# Shaping a nanobody against a Bacillota carrier domain-containing protein

The target is a carrier domain-containing protein from Bacillota: MERKEIIEKLIEFASLAFKVDASTLSEDTNLNELGTASMQRVSMTASIENEFDVMIPVARFGQFETISKLADYIEEEA

The starting nanobody, numbered sequentially along its chain: DVQLQASGGGSVQAGGSLRLSCVASQNVDSFVPSGWYRQVPGSQRERVALIAGDRTRYAGSVEGRFTISRDNAKNSIYLQMNNLKPEDSAVYYCRAYLERFYWGQGTQVTVSS

Modelled complex:
Amino acid sequence: MERKEIIEKLIEFASLAFKVDASTLSEDTNLNELGTASMQRVSMTASIENEFDVMIPVARFGQFETISKLADYIEEEA
Amino acid sequence: DVQLQASGGGSVQAGGSLRLSCVASQNVDSFVPSGWYRQVPGSQRERVALIAGDRTRYAGSVEGRFTISRDNAKNSIYLQMNNLKPEDSAVYYCRAYLERFYWGQGTQVTVSS
Repeated sequence: MERKEIIEKLIEFASLAFKVDASTLSEDTNLNELGTASMQRVSMTASIENEFDVMIPVARFGQFETISKLADYIEEEA
Repeated sequence: DVQLQASGGGSVQAGGSLRLSCVASQNVDSFVPSGWYRQVPGSQRERVALIAGDRTRYAGSVEGRFTISRDNAKNSIYLQMNNLKPEDSAVYYCRAYLERFYWGQGTQVTVSS
């Protein structure tokens, strides 16, 4: 899957999980500033793991910071 | 920086068992995504097994035969390989993701028929 497609999916997942308009998001958006509630992180990590067949423990979600860093991880892990 | 040291490879006949070890030079908590990969010369590395927290995933070709596990007190992950087959012959690498991916040096597994 190409990086552009990965980023588009991640924006979609963040929009759904954090209940924000996708048009306000970019690959540089800091995800930790959108929300830190456990259920939001669970929702987004579950979507990522199901779509890309990777593992992202909820406890470590915050270390990625941005969609760009998540995309880097997904490109290497998947 | 973290250094990973893989060991435990060797030669074994088909049907045999081996246990691979990967020791990290620093404390690596249980949620660090880690795993085992293998590579045959001329091919891309293939994912064998993953572990993060109490969850594990396996490649279909090894499920039921291989078990990945972690010993946090020893900063180690393991791969128990049972019922080995000649197609399991490869160089095995461990990998962990902290702030970036860290790879161990490979350990050779050779399974003769």

All structures and binding effects described here are computed predictions, not measurements.

## CDR3 and CDR1 beside target residues 57 to 63

A quick pass on E99H predicts weaker binding than for the starting nanobody, our first working design. In CDR3, E99 only grazes target Q63. The histidine variant cannot be placed reliably, and so slight a contact does not explain the loss.

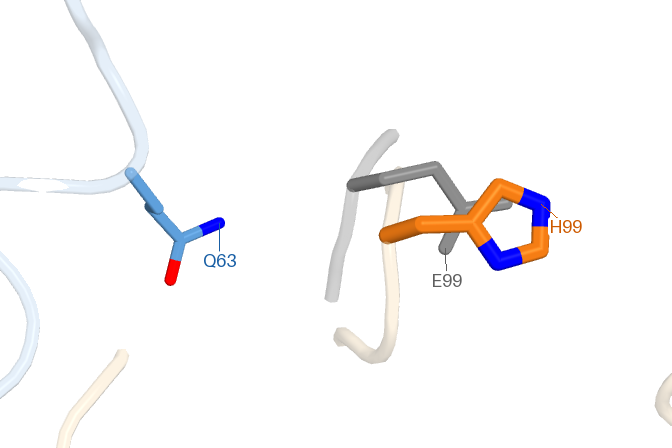
E99H near target Q63, laid onto the earlier pose, with the old side chain in gray, the new one in orange and target residues in blue. These views use one predicted model apiece and draw its polar contacts as dashes; the text follows the consensus of the predictions, so the two can differ.

F31N is modelled as a probable impairment. In CDR1, F31 rests against target P57, A59 and R60. With asparagine the binding mode becomes uncertain, plausibly because a small amide cannot cover this patch as a ring does. F31 stays.

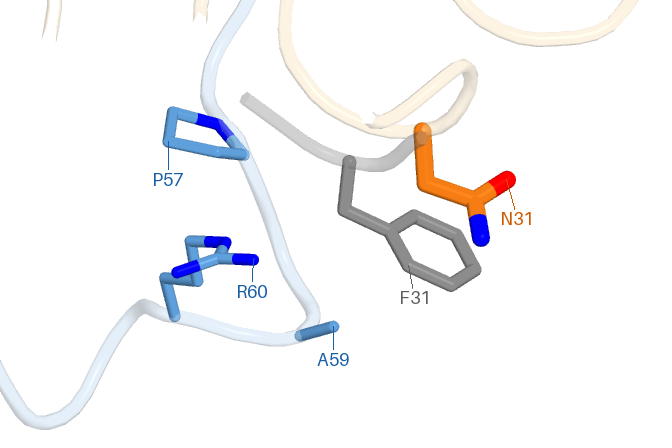
F31N with target P57, A59 and R60.

## The surface around target M55 and P57

Computed against the working design, R55N is flat for binding. In CDR2, R55 forms a salt bridge with target E49 and lies against target M55. Asparagine keeps only the M55 contact, which suggests that this salt bridge is dispensable. With nothing gained, R55 stays.

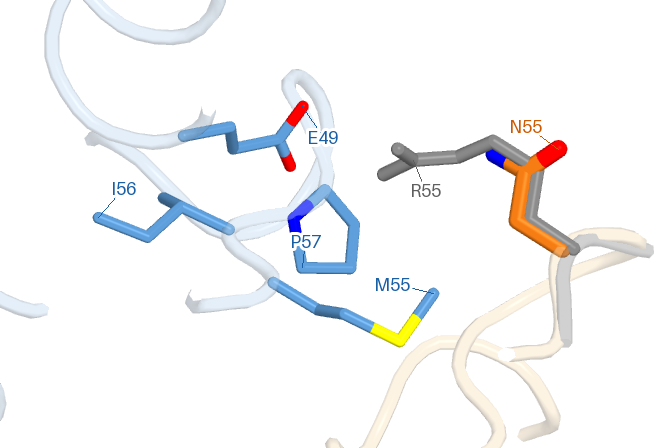
R55N with target E49, M55, I56 and P57.

F31D seems to hurt predicted binding. It removes the ring that meets target P57, A59 and R60, and no dependable pose emerges. Aspartate could in principle pair with that arginine, but both polar replacements fare worse, pointing to a need for nonpolar bulk in this pose.

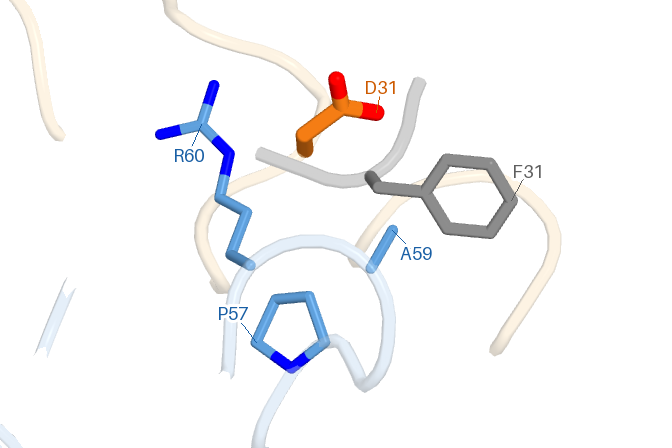
F31D with target P57, A59 and R60.

On the modelled target, P33W+R55F is a probable impairment and is dropped. Binder P33 touches target P57, while binder R55 reaches target E49 and M55. Two large rings may crowd this surface, but their placement is uncertain and neither can be blamed alone.

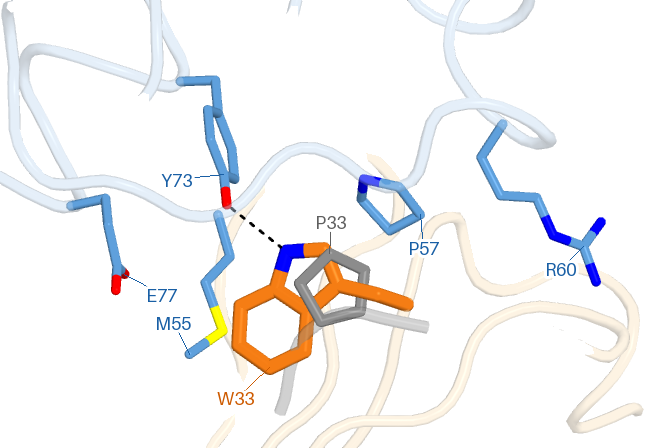
P33W with target M55, P57, R60, Y73 and E77.

## CDR3 on the target's last helix

The computed effect of F101Q on binding is negative. Binder F101 lies across target Y73, E76 and E77, whereas the glutamine variant finds no convincing fit. A flat hydrophobic ring probably suits the tyrosine and the glutamates' carbon stems better than a flexible amide, and F101 is retained.

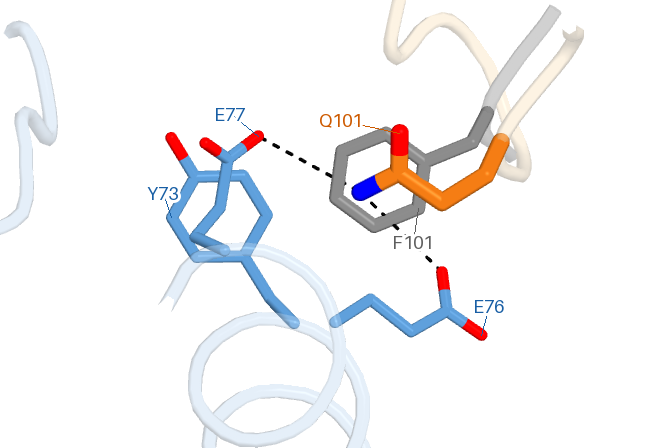
F101Q with target Y73, E76 and E77.

## CDR2 against target M55

A quick prediction for R55L suggests that it hurts binding. Arginine's contacts with target E49 and M55 give way to an unresolved pose. Losing the charge is unlikely to be the whole cause, since asparagine is tolerated. The position may prefer a polar side chain, or leucine's shape may fit poorly.

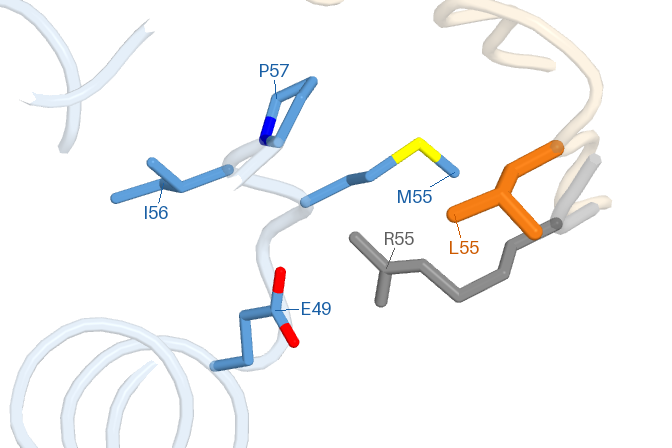
R55L with target E49, M55, I56 and P57.

L50Y is a probable setback for predicted binding. Binder L50 makes a hydrophobic contact with target M55, and the tyrosine variant has no clear docking position. A longer, rigid ring may not fit the space that leucine fills, so L50 stays.

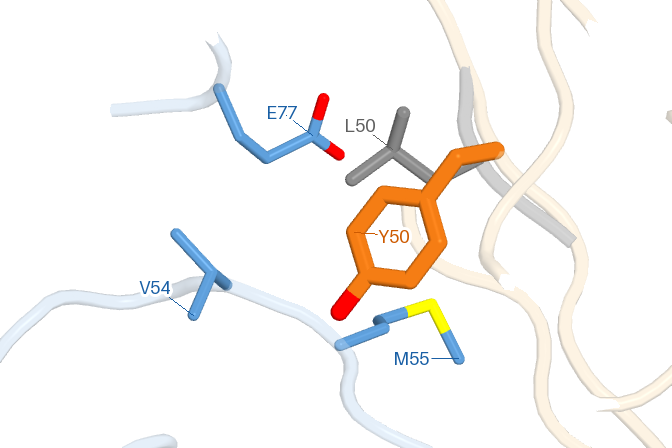
L50Y laid onto the earlier pose, with target V54, M55 and E77.

## CDR3 and CDR2 on neighbouring patches

Against the working design, L98M+E99L computes as negative for binding. Binder L98 makes a backbone hydrogen bond to target Q63, which binder E99 merely brushes. The new side chains might shift the loop and disturb that bond, but the variant's geometry is uncertain and their effects cannot be separated.

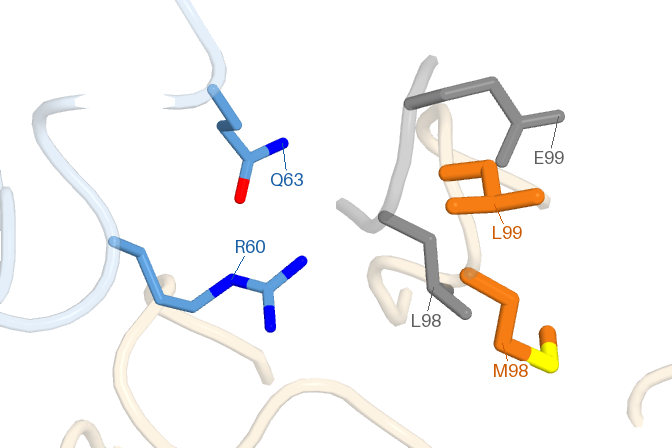
L98M+E99L laid onto the earlier pose, with target R60 and Q63.

Y97Q+L98F appears to weaken modelled binding and is set aside. Binder Y97 nestles against target F64 and Y73, next to the bond from binder L98 to target Q63. No trustworthy pose remains. Lost aromatic packing is a reasonable explanation, although L98F may contribute.

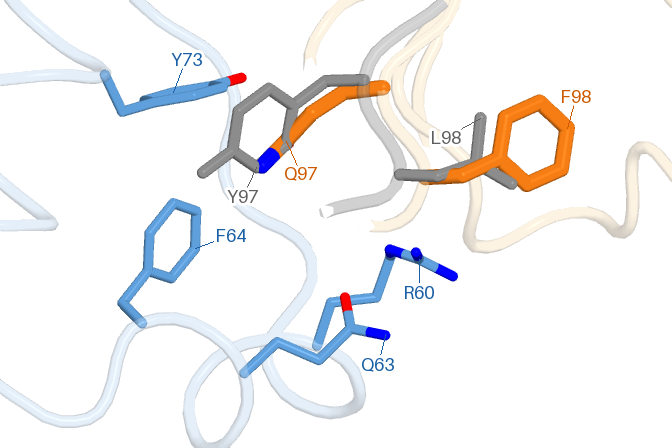
Y97Q+L98F with target R60, Q63, F64 and Y73.

For A52D+R55P, the prediction is a probable impairment. Binder A52 sits against target M55 and P57, and binder R55 meets target E49 and M55. The variant does not settle clearly on the target. A charge on this nonpolar patch could be costly, as could proline's constraint on the loop.

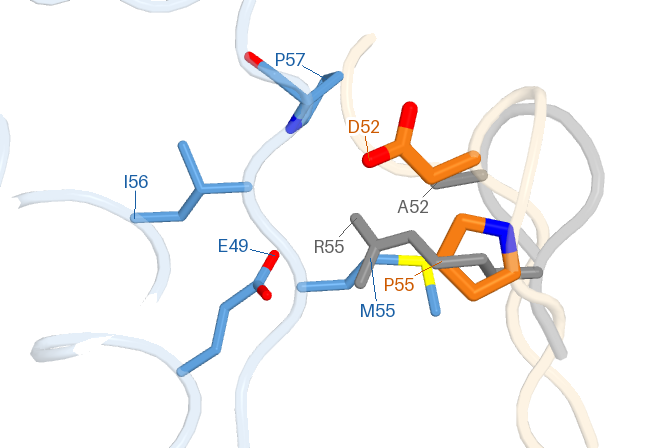
A52D+R55P with target E49, M55, I56 and P57.

Y97V computes as worse for binding than the working design. The ring against target F64 and Y73 is gone, and the pose is left in doubt. This step isolates binder position 97 and suggests that hydrophobicity is not enough: valine probably lacks the reach and flat face of tyrosine.

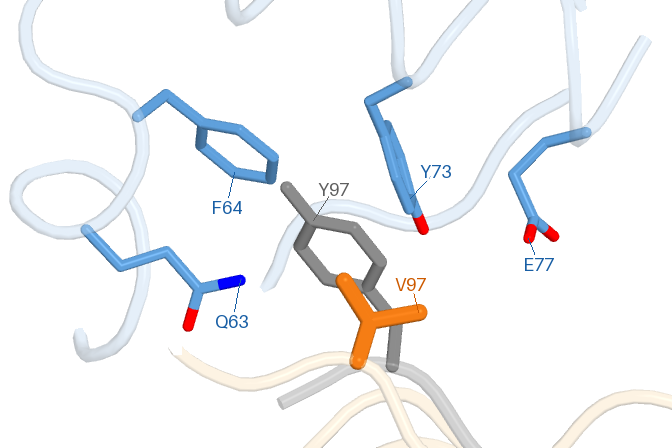
Y97V with target Q63, F64, Y73 and E77.

A quick pass on A52F predicts weaker binding. Alanine's methyl group fits against target M55 and P57, while the phenylalanine variant cannot be positioned with confidence. Space is probably tight here. The working design is still the starting sequence.

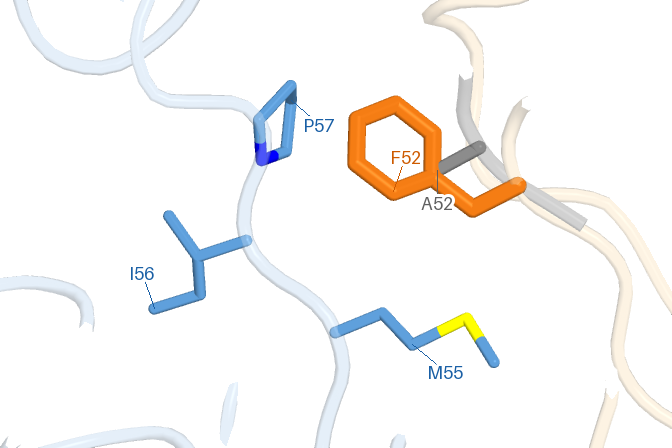
A52F with target M55, I56 and P57.

## CDR1 near target R60, Q63 and Y73

S30T is modelled as a probable improvement and enters the working design. Binder S30 has no lasting target contact, whereas T30 makes a backbone hydrogen bond to target Q63. Elsewhere, binder D29 gains a backbone hydrogen bond to target R60, V32 meets target F64, and framework R47 gains a salt bridge with target E77.

Meanwhile, binder F31 leaves target A59 and R60, and P33 leaves target P57. Threonine's branched side chain restricts the backbone, so the benefit may come from reseating the whole loop.

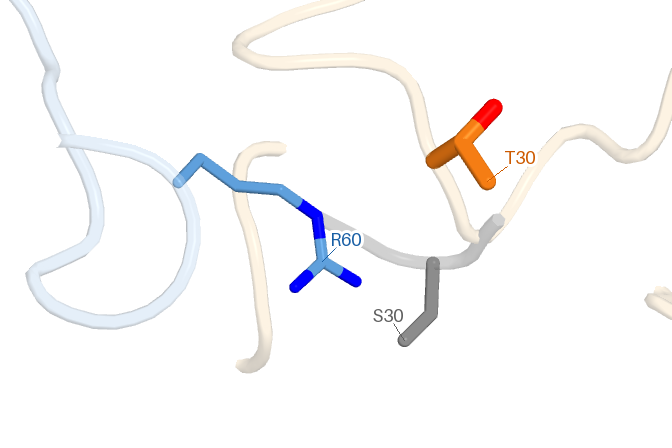
S30T near target R60, with the old binder laid onto the new pose.

Computed against this new working design, P33S is positive for binding and is carried forward. By now binder P33 rests on target Y73. Serine keeps that contact and adds a hydrogen bond to the tyrosine, a plausible source of the gain.

Other contacts shift too. Binder R57 gains packing against target D53 and a hydrogen bond to its backbone, and a backbone bond to target Q63 passes from binder E99 to L98. Binder R47 loses its salt bridge with target E77, and R95 its bond to the backbone of target E76.

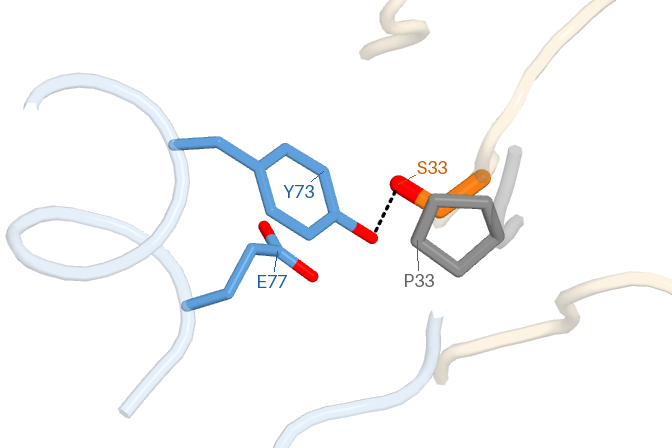
P33S with target Y73 and E77.

## CDR3 from target Q63 to E77

R95F+Y97V seems to hurt predicted binding severely, and neither replacement is kept. Binder R95 forms salt bridges with target E76 and E77, while Y97 lies against target F64 and Y73. With both replaced, no credible pose is found. Y97V was unfavorable alone in an earlier design, so the size of this loss cannot be assigned to R95F.

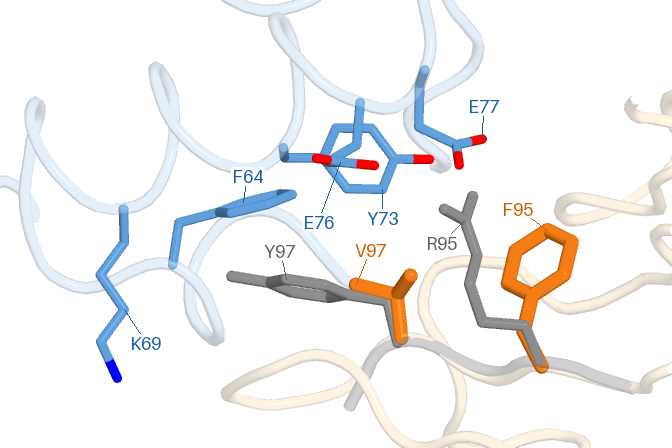
R95F+Y97V laid onto the earlier pose, with target F64, K69, Y73, E76 and E77.

On the modelled target, L98Y+E99G is a probable improvement, and both join the working design. Before, binder L98 and E99 make backbone hydrogen bonds to target Q63 and K69, respectively. Afterwards, Y98 leans on Q63 and G99 makes backbone bonds to both. Glycine's flexibility may let the loop reach both partners while the ring adds packing, but this step does not separate their contributions.

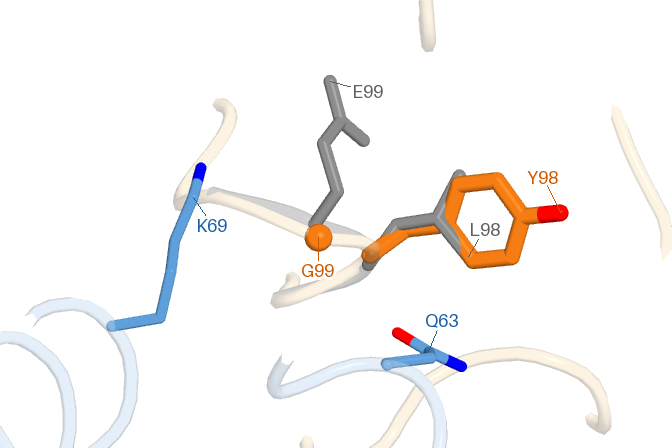
L98Y+E99G with target Q63 and K69.

The computed effect of G99D on binding is about neutral. Binder D99 keeps glycine's backbone bond to target K69 and loses the one to target Q63, which binder Y98 picks up. This exchange may explain the even result, and it suggests that glycine is not essential. G99 stays.

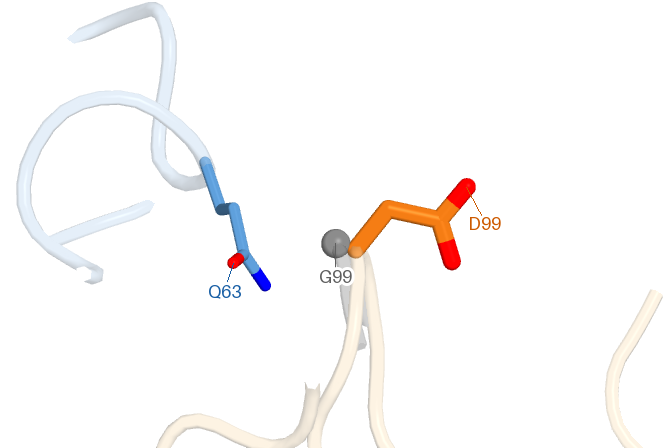
G99D with target Q63.

## The interface as a whole

The best design carries S30T+P33S+L98Y+E99G. It is predicted to bind far better than the start, with a confidently modelled interface.

Its sequence is: DVQLQASGGGSVQAGGSLRLSCVASQNVDTFVSSGWYRQVPGSQRERVALIAGDRTRYAGSVEGRFTISRDNAKNSIYLQMNNLKPEDSAVYYCRAYYGRFYWGQGTQVTVSS

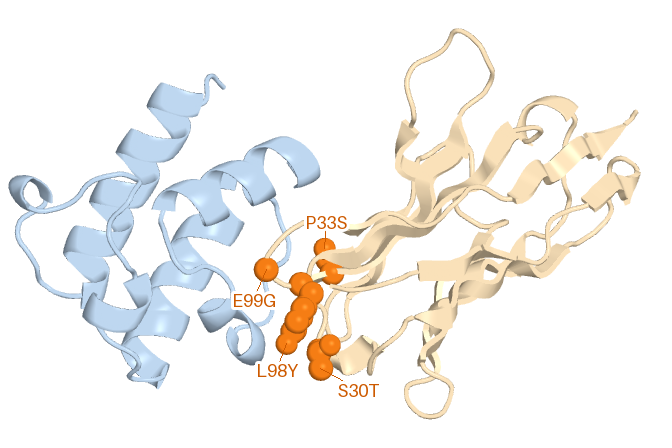
The final complex, with the target in pale blue, the binder in pale orange and the side chains changed by S30T+P33S+L98Y+E99G as orange spheres.

The predictions favor aromatic side chains at binder positions 97 and 101, with Y97 against target F64 and Y73, and F101 across target Y73, E76 and E77. In CDR2, they favor modest nonpolar residues, L50 and A52, on the patch around target M55. In CDR1, they favor T30 and S33, with hydrogen bonds to target Q63 and Y73 and binder V32 packed between them. The CDR3 pair Y98 and G99 engages target Q63 and K69, with aspartate tolerated at 99.

Charge pairs surround this packing in the model: binder D29 with target R60, R57 with target D53, and R95 with target E76 and E77. None of these is tested alone, and the salt bridge from binder R55 appears optional, since asparagine serves about as well.

The predictions disfavor large rings at binder positions 50 and 52, leucine at 55, histidine at 99, and loss of the rings at 97 or 101. Small polar residues at 31 are also unfavorable in the starting design, although F31 is no longer among the final contacts. A position's role can change when its loop moves, so each preference belongs to the design in which it is tested.